Mutations in a nanobody against a bacterial type I restriction-modification specificity protein

The target was a bacterial type I restriction-modification DNA specificity domain-containing protein.

Target sequence: MKLIPQKKFFNYFEYLMKKSEDFILFKDLFNIRAGNYLYSNAYQEGITPYITASNKNNGINSRIDLKPEFSKNSITTEKINCTVFYQAENYCASSDINIFNPKFKFNYKIGLFIATVINFNENFRWNYGRQSRVGDSNKIKIKLPIKGNELGPVINIDKLYHREGYIPDFEFMENYIDSLPYGDLLAEIL

Starting nanobody, numbered sequentially along the chain: QVQLQESGGGLVQAGGSLRLSCAASRSIENALSLNWYRQPPGMQRELVATIYFTGKTNYADSVKGRFTISRDRARNTVYLQMNSLKPEDTGVYYCNANIPSPTGRFFIDYWGQGTQVTVSS

Structure prediction before any mutation:
């Protein structure tokens, strides 16, 4: 059995998205909050993940004895290196962390897809880091595949996600994650 | 436009085997996924098996270990090998291909006409 190279998987997605000019404003997908810094004397060892500016262990610096402040099924990024993680547990997070709370029905596959796109998209990470530092995260944009059929793009009359009424193809995002070799997916995202 | 044509359906006794084929009228090399669905009598269409562009496969729990999806790239054809068939496998089986639009902005589902599979007890 031959393993499929990870670069080949991202090249397929990258090729498809290079032809797209359809950007979706990040504020239309997520509410964005910063974490709250906790001094080491404010907590002791416990079970609650404390997310900091770490690029390892899913961003978990330590586990603490405080109640979680932020809900699971969300995405965290650290403001300096723009490393992105999907969070499967309720957590606390430092002030160096932005929390993206989804405004739509959201699952771990969609979260992994978005995290993967951000982590491997150098242009997005560059623009995100700059906008995050200047405090205008409402202008952050991401290219996502849109829903369509034989008649063309599917249009949302309410224009919830895009000025032209395009809708993100969340089913595509799930299918793409499902298409990846299980071991390779876990190694790349975590 | 891509046209999909299924063949290989029929009547078989429980415990038997069938091999379904789905021929595409044009290249489906760039498909994200190639799928088999089935519609049992009086029920909604359900996903049975998928083969992704990566070669990874996925199966409904009810068919795991009994069904195998495969493709022949040279023949532009998708197969479903069905072993150890059960009466509950009875239904119309549909081939599906999920193919990028010419602009790559979205994917389009193409469907075959279906082939009847009947498993007698």
């Amino acid at each position: 059995m031959k393993l499929i190279p990870q670069k080949k998987f991202f090249n397929y997605f990258e090729y498809l998205m290079k032809k797209s000019e359809d950007f979706i404003l990040f504020k239309d997908l997520f509410n964005i909050r910063a974490g709250n810094y906790l001094y080491s004397n404010a907590y002791q060892e416990g079970i609650t993940p404390y997310i900091t500016a770490s690029n390892k262990n899913n961003g978990i610096n330590s586990r603490i004895d405080l109640k979680p402040e932020f809900s699971k099924n969300s995405i965290t990024t650290e403001k300096i290196n723009c490393t992105v993680f999907y969070q499967a547990e309720n957590y606390c997070a430092s002030s160096d962390i932005n929390i993206f709370n989804p405004k739509f029905k959201f699952n771990y596959k969609i979260g992994l897809f978005i995290a993967t796109v951000i982590n491997f998209n150098e242009n997005f990470r560059w623009n995100y880091g700059r906008q995050s530092r200047v405090g205008d995260s409402n202008k952050i944009k991401i290219k996502l595949p849109i829903k369509g059929n034989e008649l063309g793009p599917v249009i949302n009359i309410d224009k919830l996600y895009h000025r032209e009424g395009y809708i993100p193809d969340f089913e595509f995002m799930e299918n793409y994650i499902d298409s990846l070799p299980y071991g390779d997916l876990l190694a790349e995202i975590l | 436009q891509v046209q999909l044509q299924e063949s290989g359906g029929g009547l078989v006794q429980a415990g038997g085997s069938l091999r379904l084929s789905c021929a595409a009228s044009r290249s489906i090399e760039n498909a994200l996924s190639l799928n088999w669905y089935r519609q049992p009598p009086g029920m909604q269409r359900e996903l049975v098996a998928t083969i992704y562009f990566t070669g990874k496969t996925n199966y409904a729990d009810s068919v795991k270990g009994r069904f195998t999806i495969s493709r022949d790239r040279a023949r532009n054809t998708v197969y479903l090998q069905m072993n150890s068939l059960k009466p509950e496998d009875t239904g119309v089986y549909y081939c599906n291909a999920n193919i990028p639009s010419p602009t790559g902005r979205f994917f389009i589902d193409y469907w075959g006409q279906g082939t009847q599979v009947t498993v007698s007890s």

All structures and effects reported here came from computational prediction, and none was measured.

In the first step, K56Y was predicted to make the binder less potent than the starting design. K56, in CDR2, had hydrogen-bonded to the backbone of target D178 and L180 and rested against D178 and S179. The variant could not be placed reliably, but lysine plausibly suits the backbone carbonyls at this helix end better than a bulky ring does.

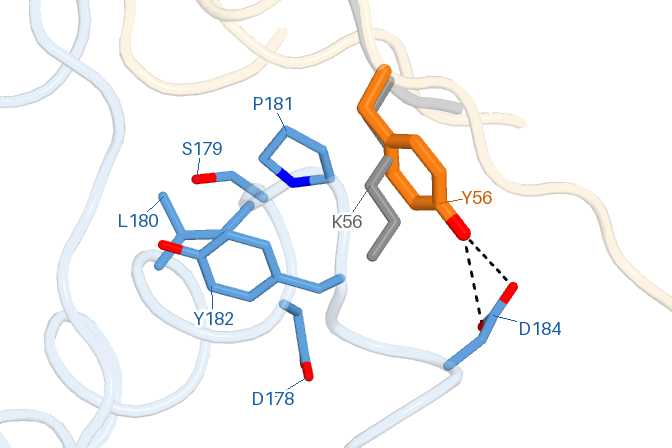
K56Y near target D178, S179 and L180, with the old side chain gray, the new one orange and target residues blue. These views use one predicted model apiece and draw its polar contacts as dashes; the text counts only contacts that most of the models share.

Y52L was examined next, and the prediction was reduced binding. Y52, also in CDR2, had lain against target N175, D178 and S179. The leucine variant had no dependable pose; its smaller side chain may cover that helix surface less well.

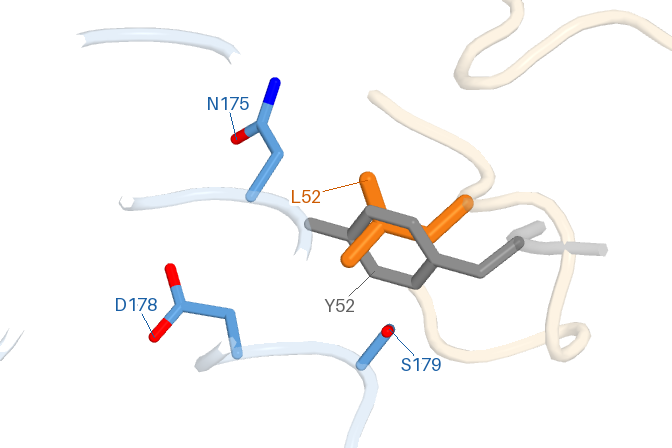
Y52L beside target N175, D178 and S179.

L32K/K56T/R105K/Y110H was classed as strongly reducing predicted affinity. Besides the K56 contacts, it put at risk the packing of CDR1 residue L32 on target F172 and of CDR3 residue Y110 on target E150. R105, in CDR3, had formed a salt bridge to target D22 and hydrogen bonds to I146 and Y166. The new pose was uncertain, and no single mutation could be blamed.

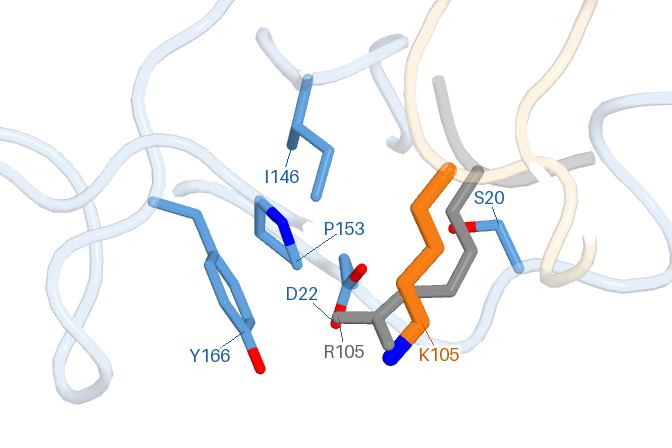
R105K laid onto the earlier pose, with target D22, I146 and Y166.

F107M was flagged as probably binding far more tightly in the model, and became the best design so far. In CDR3, F107 had contacted target L16 and F172, whereas methionine kept only F172. Binder L32, meanwhile, gained a backbone hydrogen bond to target Y12 and contact with N175. The flexible, still hydrophobic side chain may have let the neighboring loop settle closer.

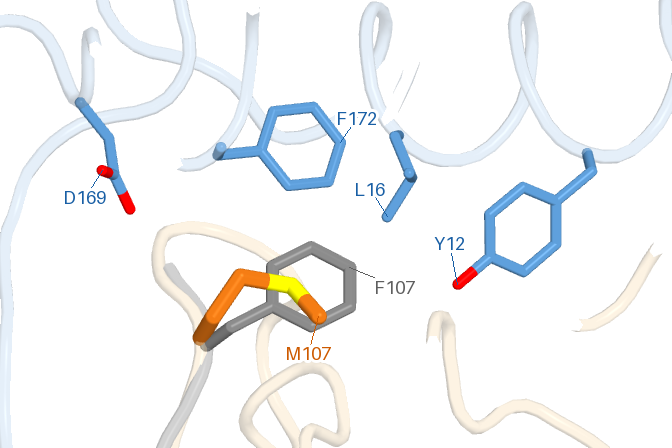
F107M among target Y12, L16 and F172.

Y52D, made on this new background, was expected to leave the binder far less potent. Tyrosine had packed against target D178 and S179, and the variant found no convincing placement. Aspartate removed the ring and may also have been repelled by target D178.

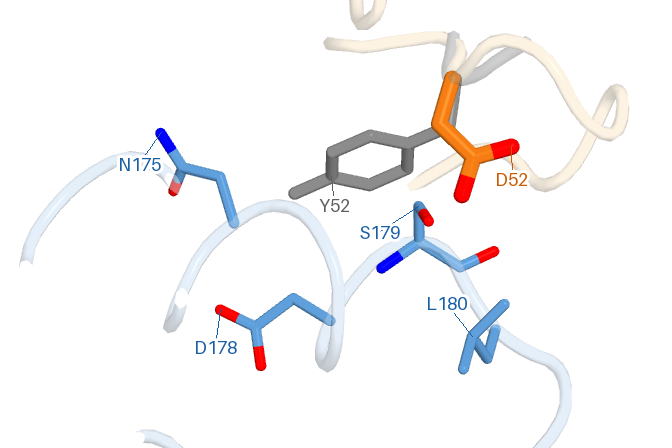
Y52D laid onto the earlier pose, with target N175, D178 and S179.

For F106Q, the predicted result was weaker binding. F106, in CDR3, had spanned target loop residues I146, G148, N149, G152 and P153, of which glutamine retained only G148 and N149. The binder shifted, losing the hydrogen bonds from its L32 to target Y12 and from its R105 to target I146 and Y166. A ring here appeared to help anchor the pose.

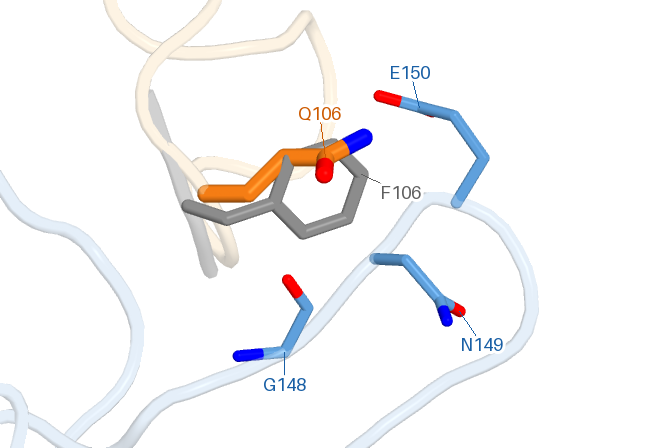
F106Q with target G148, N149 and E150, the old binder laid onto the new pose.

F106Y was annotated as roughly neutral for predicted affinity and was not kept. Tyrosine gave up target N149 but preserved the other loop contacts, consistent with the aromatic ring being the important feature.

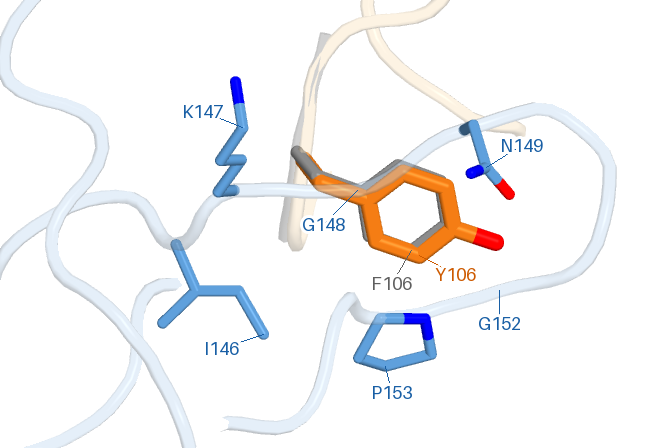
F106Y against target I146, G148, G152 and P153.

N30D/I99L/R105S/F106Y was marked as probably indistinguishable from the best design so far in computed binding, and was set aside. In CDR1, D30 only grazed target Y15 and L16, and both it and L32 lost their backbone hydrogen bonds to target Y12. CDR3 position 99 made no lasting contact before or after. S105 exchanged arginine's links to target E21, I146 and Y166 for backbone hydrogen bonds to K18 and G148. Binder Y106 now lay on target G148, N149 and E150, and binder G104 gained a backbone bond with target K19. The gains may have offset the losses.

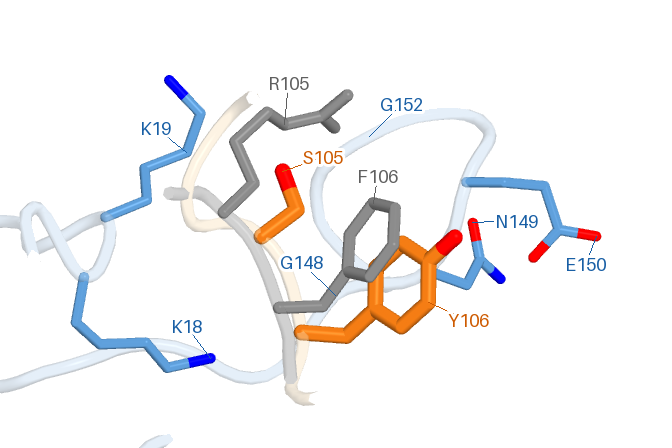
R105S/F106Y with target K18, K19, G148 and N149, the old binder laid onto the new pose.

L32I/F53W/T54P/R105W was predicted to render the binder much less potent. Binder L32 and the CDR2 residue F53 had together covered target F9, Y12, F172, N175, Y176 and S179. Binder T54 had hydrogen-bonded to the target S179 backbone, and R105 had held its polar links. Proline may have distorted CDR2, or the tryptophans may have crowded the interface, but without a trustworthy pose the cause remained open.

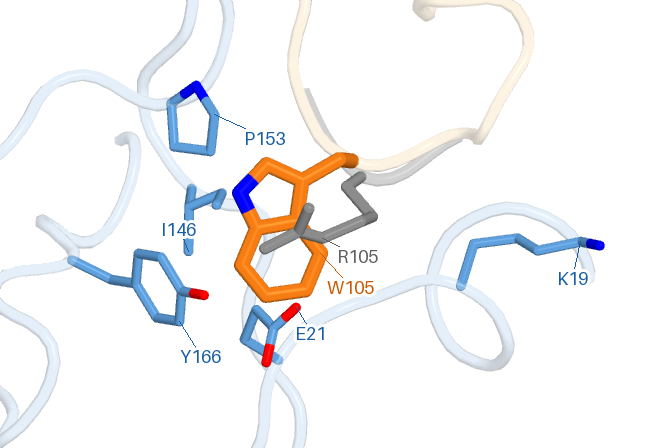
R105W laid onto the earlier pose, with target E21, I146 and Y166.

I108L was tested and predicted to enhance binding, so it joined F107M in the best design so far. In CDR3, isoleucine had only brushed target N149 and E150, while leucine packed against N149. Branching farther from the backbone may have fitted this loop better.

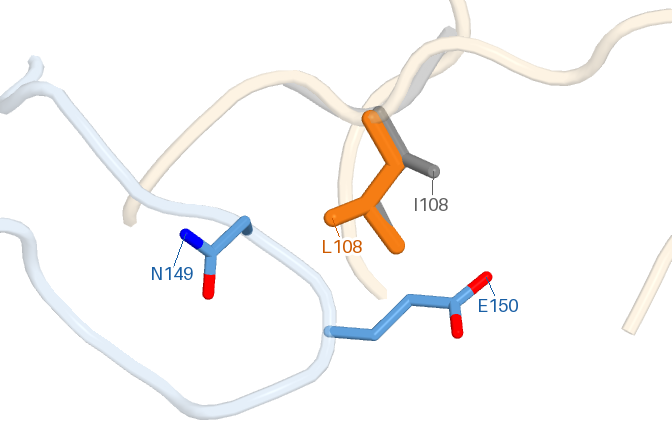
I108L beside target N149 and E150.

Y52S was classed as sharply lowering modelled affinity. It removed the ring that had rested on target D178 and S179, and the pose became unreliable. Since hydrophobic, acidic and small polar replacements had all fared worse, tyrosine's broad face seemed important.

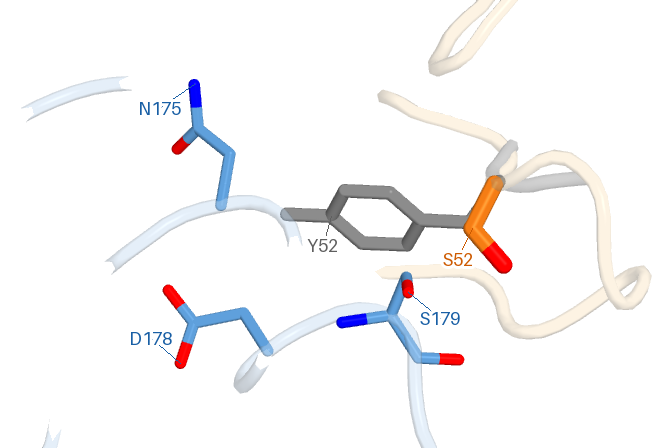
Y52S laid onto the earlier pose, with target N175, D178 and S179.

F106Y, retried with L108 present, was flagged as probably no different in predicted binding and was not adopted. The ring again lost target N149 while holding I146, G148, G152 and P153. Binder F53 gained contact with target F9, without evident benefit.

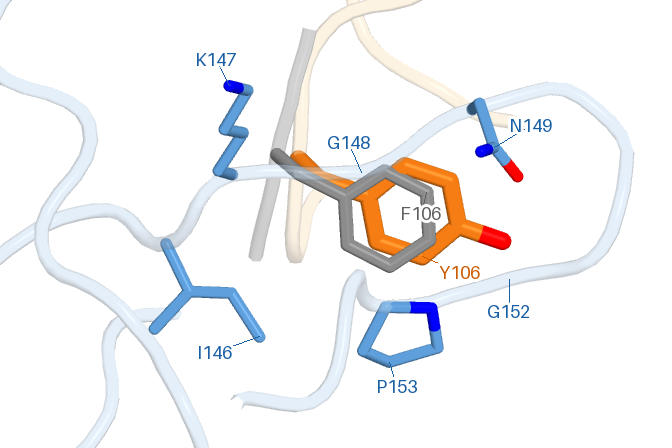
F106Y with target I146, G148, N149 and P153.

L32F/T103S/R105G/F106Y was expected to make the binder more potent, and all four mutations were carried forward. F32 retained leucine's contacts with target Y12, F172, N175 and Y176, adding S179 and a backbone hydrogen bond to Y12. CDR3 position 103 remained at the fringe, and Y106 packed as it had alone. G105 gave up arginine's bonds to target D22 and Y166, but kept the backbone pairing with I146 and added one with L16. Elsewhere, binder N30 gained target Y15 and binder P100 gained target Y12 and Y15, while binder F53 lost target S179. Fuller packing at 32 and a closer backbone approach at 105 were plausible causes, though neither was isolated.

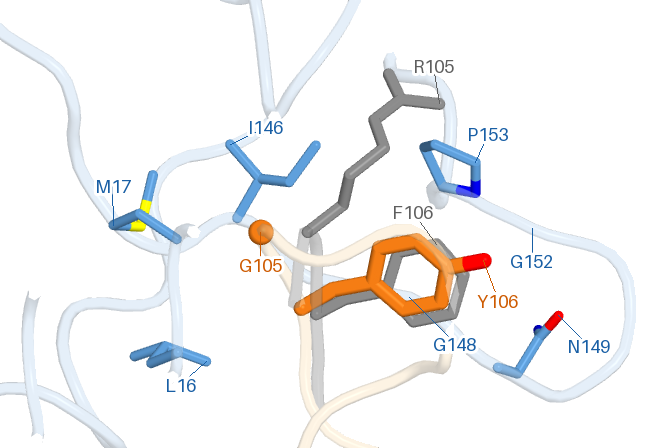
R105G/F106Y with target L16, I146, G148 and P153.

For A31V/F53S/T54N/L108I, the prediction was greatly reduced binding. F53 had packed against target Y12 and Y176, whereas serine hardly reached F9 and Y12. Binder N30 also lost target Y15, and binder P100 lost target L16. The other changes looked benign: V31 in CDR1 gained a backbone hydrogen bond to target Y12, N54 kept the bond to target S179, and I108 touched target N149 and E150. New contacts from binder S101 and Y110 did not compensate. Losing the ring at 53 and reversing I108L may both have contributed.

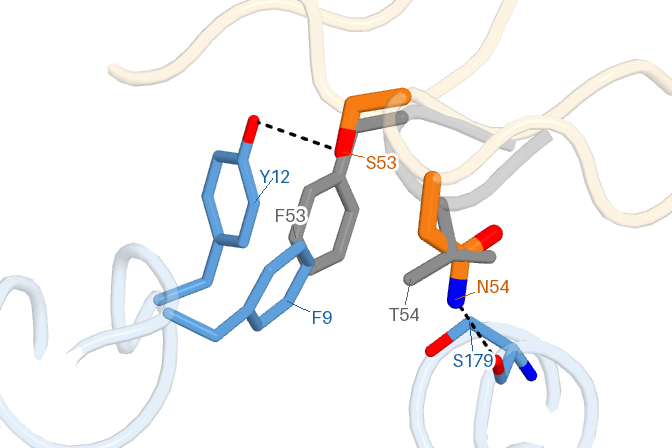
F53S/T54N with target F9, Y12 and S179, the old binder laid onto the new pose.

F32Q was annotated as strongly affinity-reducing in the model. Phenylalanine had sat among target Y12, F172, N175, Y176 and S179, and the variant could not be positioned with confidence. A polar amide was probably a poor match for this largely aromatic patch.

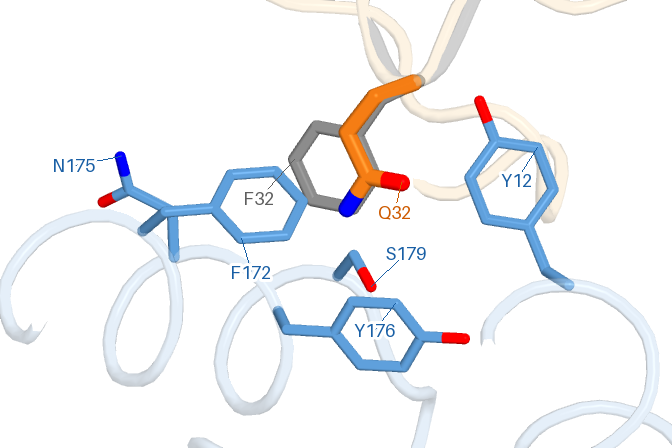
F32Q laid onto the earlier pose, with target Y12, F172 and Y176.

F53W was marked as probably equal to the best design so far in predicted binding, and was not retained. Tryptophan kept target Y12, traded Y176 for K8 and hydrogen-bonded to S179, suggesting that the site had room for a larger ring.

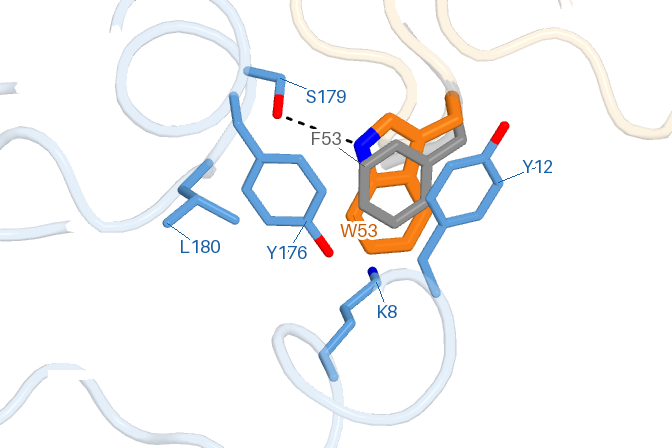
F53W among target K8, Y12, Y176 and S179.

G105R/Y106F/M107F/L108V was predicted to leave the binder less potent. R105 recovered the hydrogen bond to target Y166 but lost the backbone pairing with L16. Positions 106 and 107 kept their partners, and V108 touched target E150 as well as N149. Binder N30, however, lost its hydrogen bonds to target Y12 and Y15. Undoing F107M may have contributed, but the four effects could not be separated.

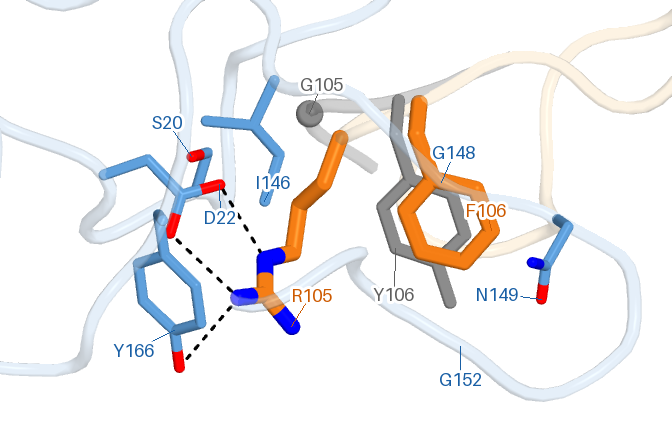
G105R/Y106F with target I146, G148, G152 and Y166.

The best design overall carried L32F/T103S/R105G/F106Y/F107M/I108L. It had a confidently modelled interface and was predicted to bind far better than the starting nanobody.

Final sequence: QVQLQESGGGLVQAGGSLRLSCAASRSIENAFSLNWYRQPPGMQRELVATIYFTGKTNYADSVKGRFTISRDRARNTVYLQMNSLKPEDTGVYYCNANIPSPSGGYMLDYWGQGTQVTVSS

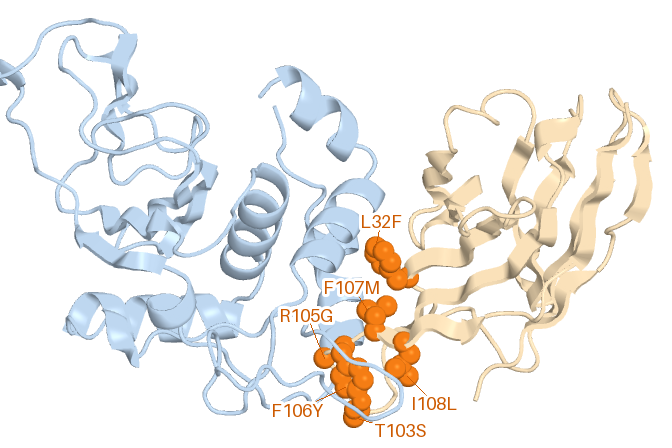
The whole final complex, with the target pale blue, the binder pale orange and side chains that differ from the start as orange spheres.

Taken together, the predictions favored a binder that covered the target's helical surface with aromatic rings: F32 among target Y12, F172 and Y176, Y52 against target S179, and phenylalanine or tryptophan at 53 beside target Y12. Binder T54 and K56 supplied hydrogen bonds to the target backbone from D178 to L180, and K56 also formed a salt bridge to target D184. In CDR3, the preferred side chains were phenylalanine or tyrosine at 106 on the target loop from I146 to P153, methionine at 107 against target L16 and F172, and leucine at 108 against target N149. Binder P100 added packing on target Y12, Y15 and L16. Glycine served at 105 through backbone bonds alone, at least alongside its accompanying mutations. The predictions disfavored glutamine in place of the rings at 32 and 106, smaller or acidic residues at 52, and tyrosine at 56.